# Mutating a nanobody against a DUF3237 family protein

The starting design was a 126-residue nanobody modelled against a DUF3237 family protein from Betaproteobacteria. All structures and binding changes here were computed, not observed.

Target: MPILGGEVHGNDWTARVLRGGADFQMIVNQSLAELDARYVLETDAGDMIFVQNRAVRTAPPEVMARLIRGEKVDPQLVYFRCTPQFETASKTLSWISEKLFIGTGARHPDKVVMRFFEVM

Starting nanobody: DVQLVESGGGLVQAGGSLRLSCAASGFTFSIYGTYWGRQAPGKGREWVSGIRYDSRSTAYASSVKGRFTISRDNAKNTLYLQMNNLKPEDTALYYCVKKTDNGIWIYPIGDDDLYWGQGTQVTVSS

The two are predicted to dock like this:
Amino acid sequence: MPILGGEVHGNDWTARVLRGGADFQMIVNQSLAELDARYVLETDAGDMIFVQNRAVRTAPPEVMARLIRGEKVDPQLVYFRCTPQFETASKTLSWISEKLFIGTGARHPDKVVMRFFEVM
Amino acid sequence: DVQLVESGGGLVQAGGSLRLSCAASGFTFSIYGTYWGRQAPGKGREWVSGIRYDSRSTAYASSVKGRFTISRDNAKNTLYLQMNNLKPEDTALYYCVKKTDNGIWIYPIGDDDLYWGQGTQVTVSS
Repeated sequence: MPILGGEVHGNDWTARVLRGGADFQMIVNQSLAELDARYVLETDAGDMIFVQNRAVRTAPPEVMARLIRGEKVDPQLVYFRCTPQFETASKTLSWISEKLFIGTGARHPDKVVMRFFEVM
Repeated sequence: DVQLVESGGGLVQAGGSLRLSCAASGFTFSIYGTYWGRQAPGKGREWVSGIRYDSRSTAYASSVKGRFTISRDNAKNTLYLQMNNLKPEDTALYYCVKKTDNGIWIYPIGDDDLYWGQGTQVTVSS
């Protein structure tokens, strides 16, 4: 699944998701999808951050079928968790590759929304 | 209750300097990144500068880079903005801002996603 864009809001930085990335999804069974998304963020300062985000999405088979068809689904019916990794040559954002992150996601018909939290 | 109280604004001649402060309470300031925004008359809100909770990273809008310096003191729960070489286009109501959580968000921000202070007015005369 190609990635076409998006807004990124950190606490001390903002960015956009560049076009040209992809989310590789494997439907493992009727209740489980595995995701591997790869894309680039460009900060407002022009720094590039490479993202590799592995995730699992699980739900009852009937809910998964609705997601696969692109139907609107209540996010509370879906377990969607991820472990993003970041790489950057940015000196000001070098801390981001030194930390572990966990995240949550929600799949909508036209987008995926994500939140990434630093493991402290 | 989350409270953000800005101070240090005022009237200043072009080329002058001001230092803004934001006193934070009602949350664990030391684990949240915070930022300064501003709203000029007749314009929308604009992100100005942000700082990571541990001060390891700062960022600036291109319009203020080299002139403004953000800092924080976690022991005093205070965010600062040193503004030098002020220009008339810097005239605005300045706010400190906190997100409702400390995550990196990949979605559009709405008004309900942020806590704002009441603001402090900065007016730069030519």

Numbering is sequential along each chain, not by an antibody scheme.

The binder's CDR3 lay along the target's strands, with residues 104 to 107 making backbone hydrogen bonds to target F116, H9, M114 and E7. Binder I104 and I106 packed on hydrophobic side chains there, while D101 paired with target R115. In CDR2, R52 and R56 rested on target W95 and formed salt bridges with E118 and E98.

## Step 1: Y107G

In the model, Y107G made the binder stickier toward the target, and the variant became the current lead. This CDR3 tyrosine had packed on target V113 and R115 and hydrogen-bonded to R115. Glycine kept only the backbone bond to target E7, while binder P108 moved from E7 to K111. Losing the ring may have let the loop settle better.

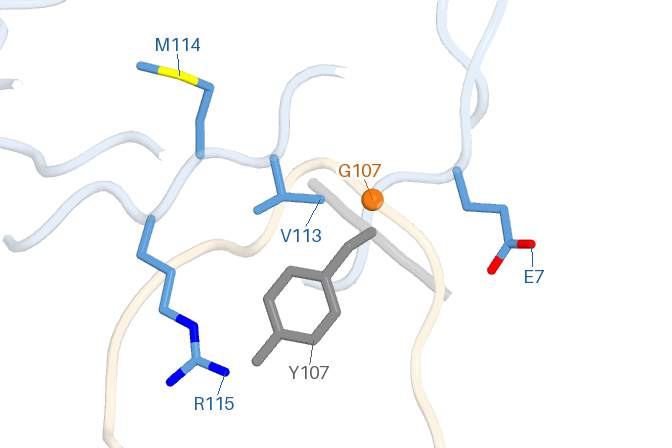
Y107G beside target E7, V113, M114 and R115, with the old side chain gray, the new one orange and target residues blue. Only one of the repeated predictions is pictured each time, with dashes for its possible hydrogen bonds; the description keeps to bonds found in a majority of the models.

## Step 2: I106T

For I106T, the predicted call was reduced binding, so the lead stood. Threonine still packed on target M114 and F116 and added a hydrogen bond to the M114 backbone. That bond apparently did not repay putting a smaller, polar side chain on a greasy patch.

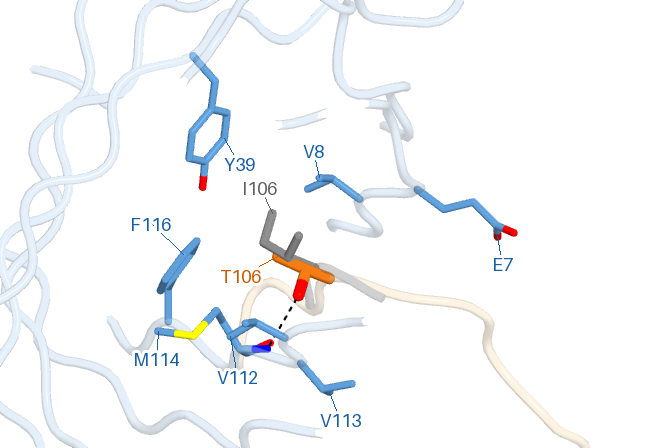
I106T with target V8, M114 and F116.

## Step 3: W105T

With W105T introduced, predicted affinity rose, and the mutation was kept. Tryptophan's packing on target R115 disappeared, but the backbone bond to H9 survived. Binder Y35 and W47 gained contacts with target D12 as I31 and Y53 lost some elsewhere, suggesting that the smaller residue let the nanobody reseat.

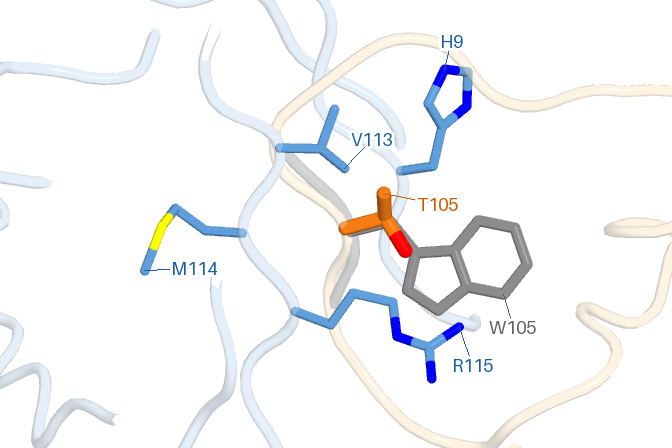
W105T with target H9 and R115.

## Step 4: Y35I

Y35I left the modelled binder far less sticky and was dropped. The CDR1 tyrosine had packed on target D12 and T14, and the variant had no reliable pose. Branched, nonpolar isoleucine may suit that polar surface poorly.

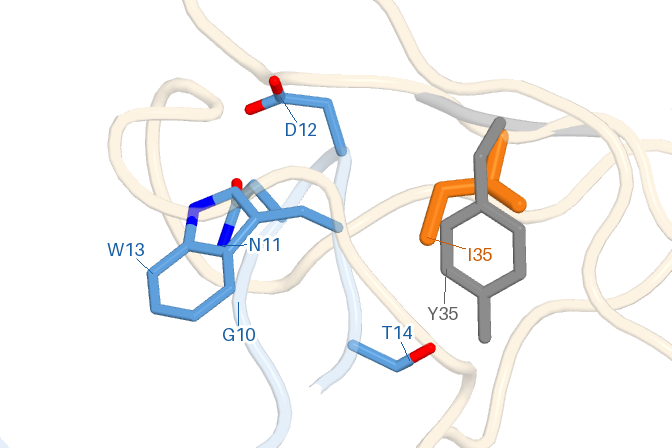
Y35I laid onto the earlier pose, near target D12 and T14.

## Step 5: L114Y

The prediction for L114Y was essentially no change in binding, and the lead stayed. Neither residue touched the target consistently from this CDR3 position, although binder I104 lost its packing on target F101.

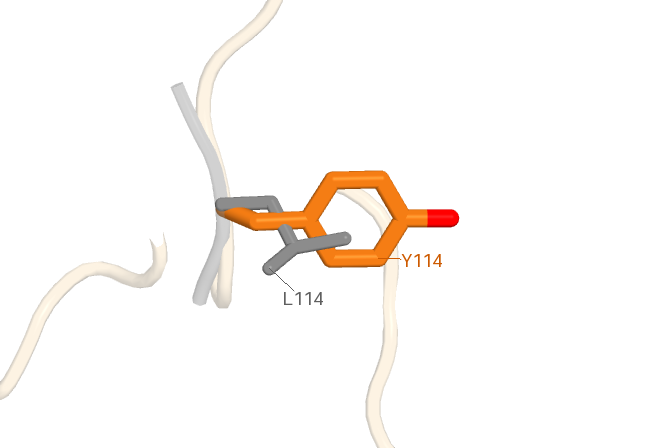
L114Y, with no target residue close enough to draw.

## Step 6: G33S, I106T and I109P

With G33S, I106T and I109P together, predicted affinity fell steeply, and the set was discarded. In the lead, G33 grazed target N11 and D12, I106 packed on V8, M114 and F116, and I109 lay against H9. The variant could not be placed with confidence. I106T had already hurt alone, but the larger loss cannot be assigned to one mutation.

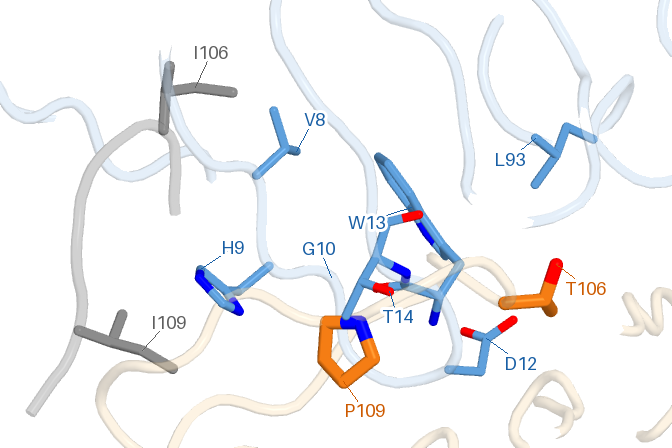
I106T and I109P laid onto the earlier pose, near target V8 and H9.

## Step 7: D113E

D113E rendered the binder stickier in the model and joined the lead. The CDR3 aspartate had made no lasting target contact, whereas glutamate formed a salt bridge with target R115, probably thanks to its extra methylene. Binder T105 also gained a hydrogen bond to R115, though R52 lost its bridge to target E118.

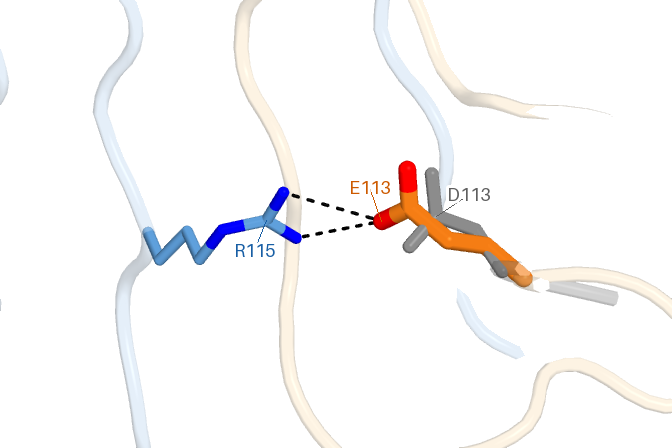
D113E with target R115.

## Step 8: Y35K

Y35K was predicted to reduce binding, leaving the current lead in place. Lysine replaced tyrosine's packing on target D12 and T14 with packing on N11 and D12 and a hydrogen bond to the G10 backbone. Binder W47 lost its hold on target D12 and W13, and I104 its packing on F116, which may have outweighed the gains.

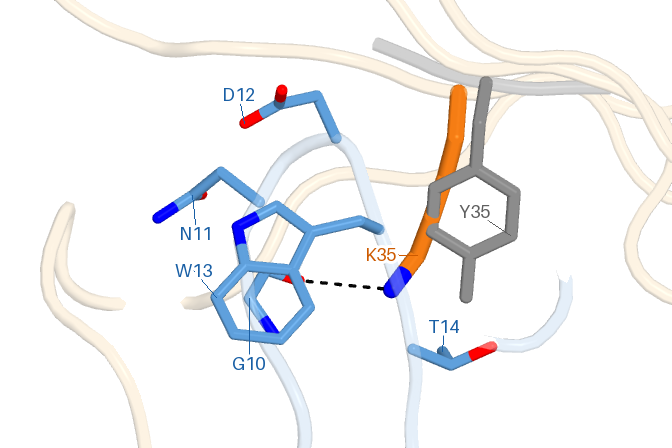
Y35K with target G10, N11, D12, W13 and T14.

## Step 9: A59T, G103V and G107N

With A59T, G103V and G107N in place, computed affinity fell, and the lead was retained. Each larger side chain found a target partner: T59 packed on L93, V103 on F117 and N107 on K111. However, binder D101 lost its hydrogen bond to target N11, and T105 its bond to R115. Filling two glycine positions may have disturbed CDR3, but no mutation was isolated.

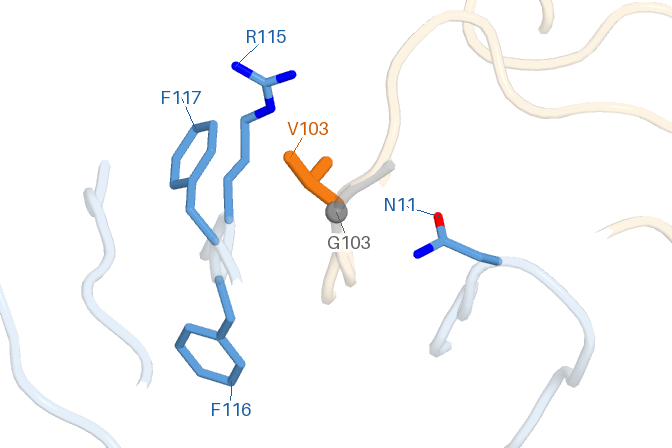
G103V with target N11, R115, F116 and F117.

## Step 10: A59V

A59V made the modelled binder about as sticky as before and was not adopted. The CDR2 alanine had only brushed target A45 and T92. Valine packed on target L93, and binder R52 and Y53 regained bonds to E118, yet these contacts brought no clear benefit.

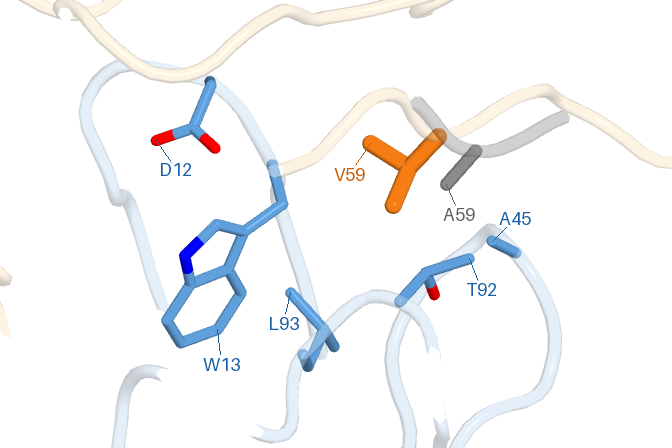
A59V with target A45, T92 and L93.

## Step 11: Y35G

The predicted call on Y35G was weaker binding, so the lead was unchanged. Glycine gave up the packing on target D12 and T14, and binder W47 lost contact with D12, W13 and D44. The position appeared to need a side chain that reaches the target.

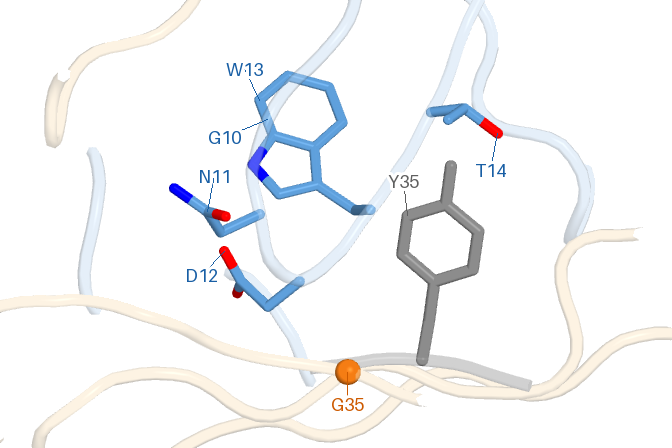
Y35G with target D12, W13 and T14.

## Step 12: S57F, K99Q and G107A

Once S57F, K99Q and G107A were introduced, predicted affinity dropped sharply, and none was kept. Binder F57 traded serine's hydrogen bond to the target T92 backbone for packing on T92 and W95. Q99 removed a positive charge near target R115 and bonded to the H9 and G10 backbone, while A107 packed on V113. As in step 9, binder D101 and T105 each lost a hydrogen bond. Both sets filled position 107, a possible but unproven cause.

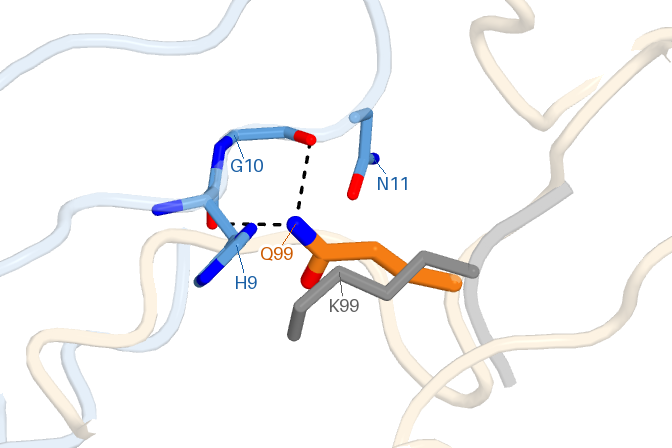
K99Q with target H9, G10 and N11.

## Step 13: G50D

In the model, G50D made the binder much less sticky, and it was set aside. This CDR2 glycine had just reached target D12, and the variant had no dependable pose. Aspartate probably brought both crowding and charge repulsion there.

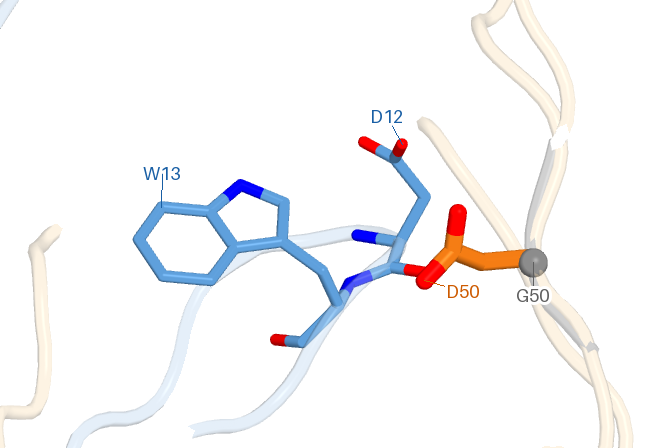
G50D laid onto the earlier pose, near target D12 and W13.

## Step 14: I109L

I109L was predicted to do little to binding, and the lead remained. Both isomers packed on target H9, suggesting that this CDR3 contact tolerates either shape.

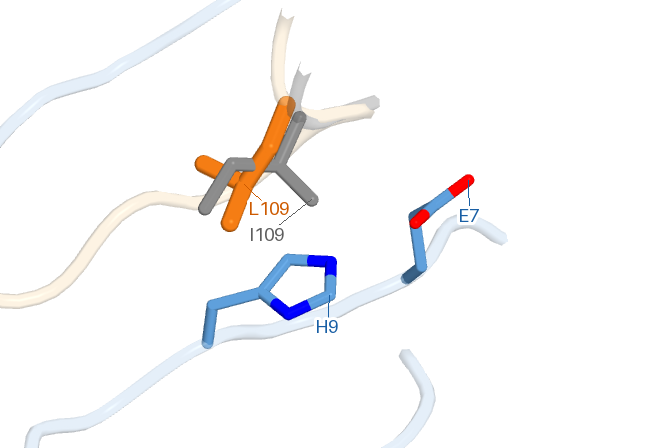
I109L with target E7 and H9.

## Step 15: G33L, R52S and K99Y

With G33L, R52S and K99Y combined, modelled affinity fell a long way, and the lead held. G33 had sat close to target N11 and D12, R52 had packed on W95, and binder K99 on H9. No trustworthy pose emerged. Added bulk at 33 or 99 and lost packing at 52 are all plausible causes.

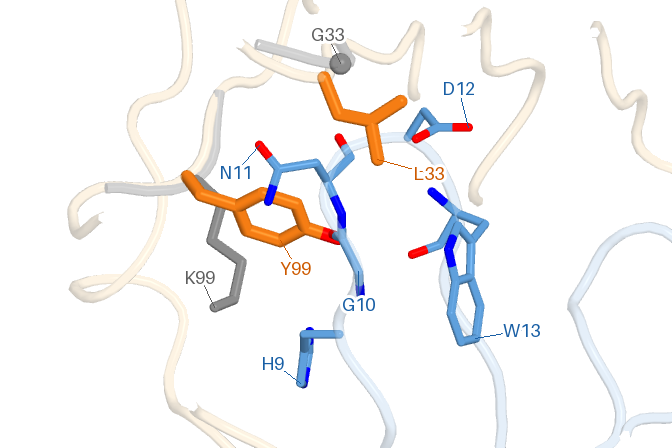
K99Y and G33L laid onto the earlier pose, near target H9, N11 and D12.

## Step 16: Y35K, A59V and L114Y

Together, Y35K, A59V and L114Y rendered the binder stickier in the model, giving a new lead. Binder K35 packed on target N11, D12 and W13, V59 also reached W13, and Y114 grazed H9. Binder W47 again lost its contacts, but the G33 and R52 backbones gained hydrogen bonds to target N11 and D12.

Singly, Y35K had hurt and the other two had changed little. The gain therefore seems to belong to the combination, perhaps through a different fit around target W13.

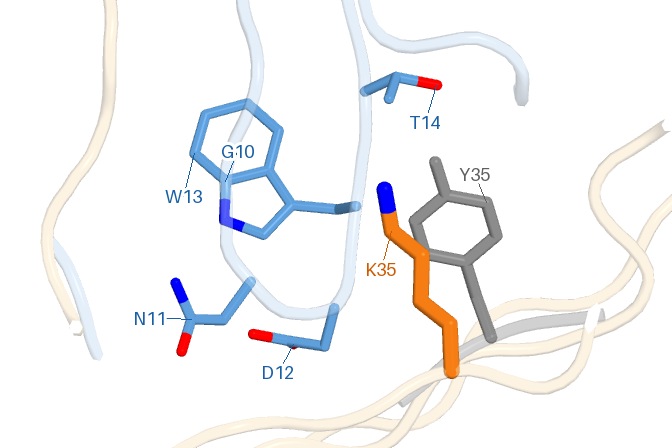
Y35K with target N11, D12 and W13.

## Step 17: T105E

For T105E, the predicted call was reduced binding, so threonine stayed. Glutamate kept the backbone bond to target H9 and replaced the hydrogen bond to R115 with packing and a salt bridge. The contacts do not explain the loss, though tryptophan, another larger residue, had also fared worse than threonine here.

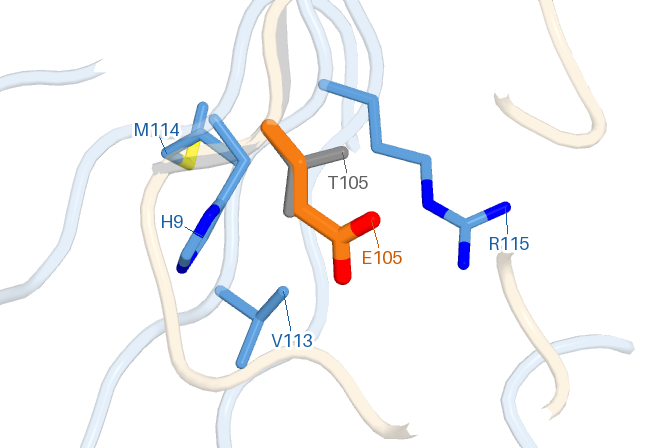
T105E with target H9 and R115.

## The resulting design

The best design came from step 16 and carried Y35K, A59V, W105T, Y107G, D113E and L114Y. It was predicted to bind far better than the start, with a confidently modelled interface.

Final nanobody: DVQLVESGGGLVQAGGSLRLSCAASGFTFSIYGTKWGRQAPGKGREWVSGIRYDSRSTVYASSVKGRFTISRDNAKNTLYLQMNNLKPEDTALYYCVKKTDNGITIGPIGDDEYYWGQGTQVTVSS

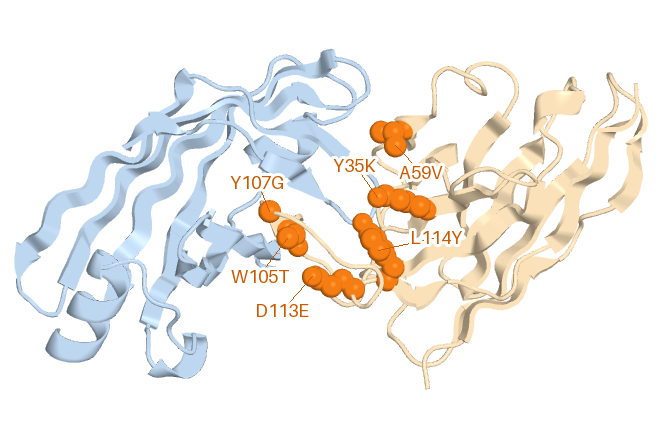
The final complex, with the target pale blue, the binder pale orange and side chains changed from the start as orange spheres.

## What the target wants

The predictions favored a CDR3 that pairs its backbone with target E7, H9, M114 and F116. Hydrophobic side chains at binder 104 and 106 covered target W13, F101, V8, M114 and F116, and either isoleucine or leucine served at 109. Threonine was preferred at 105 and glycine at 107. Target R115 was best met by binder D101 and E113, with a hydrogen bond from T105.

Around target N11, D12 and W13, the models favored tyrosine at binder 35, or lysine when accompanied by V59 and Y114. In CDR2, R52, Y53 and R56 held target W95, E98, E118 and M120 in the best design, though none was varied alone.

The predictions disfavored aspartate at binder 50, polar threonine at 106, tryptophan or glutamate at 105, and isoleucine or glycine at 35. Every set that enlarged binder G33, G103 or G107 also did worse, so these are safest left as glycine.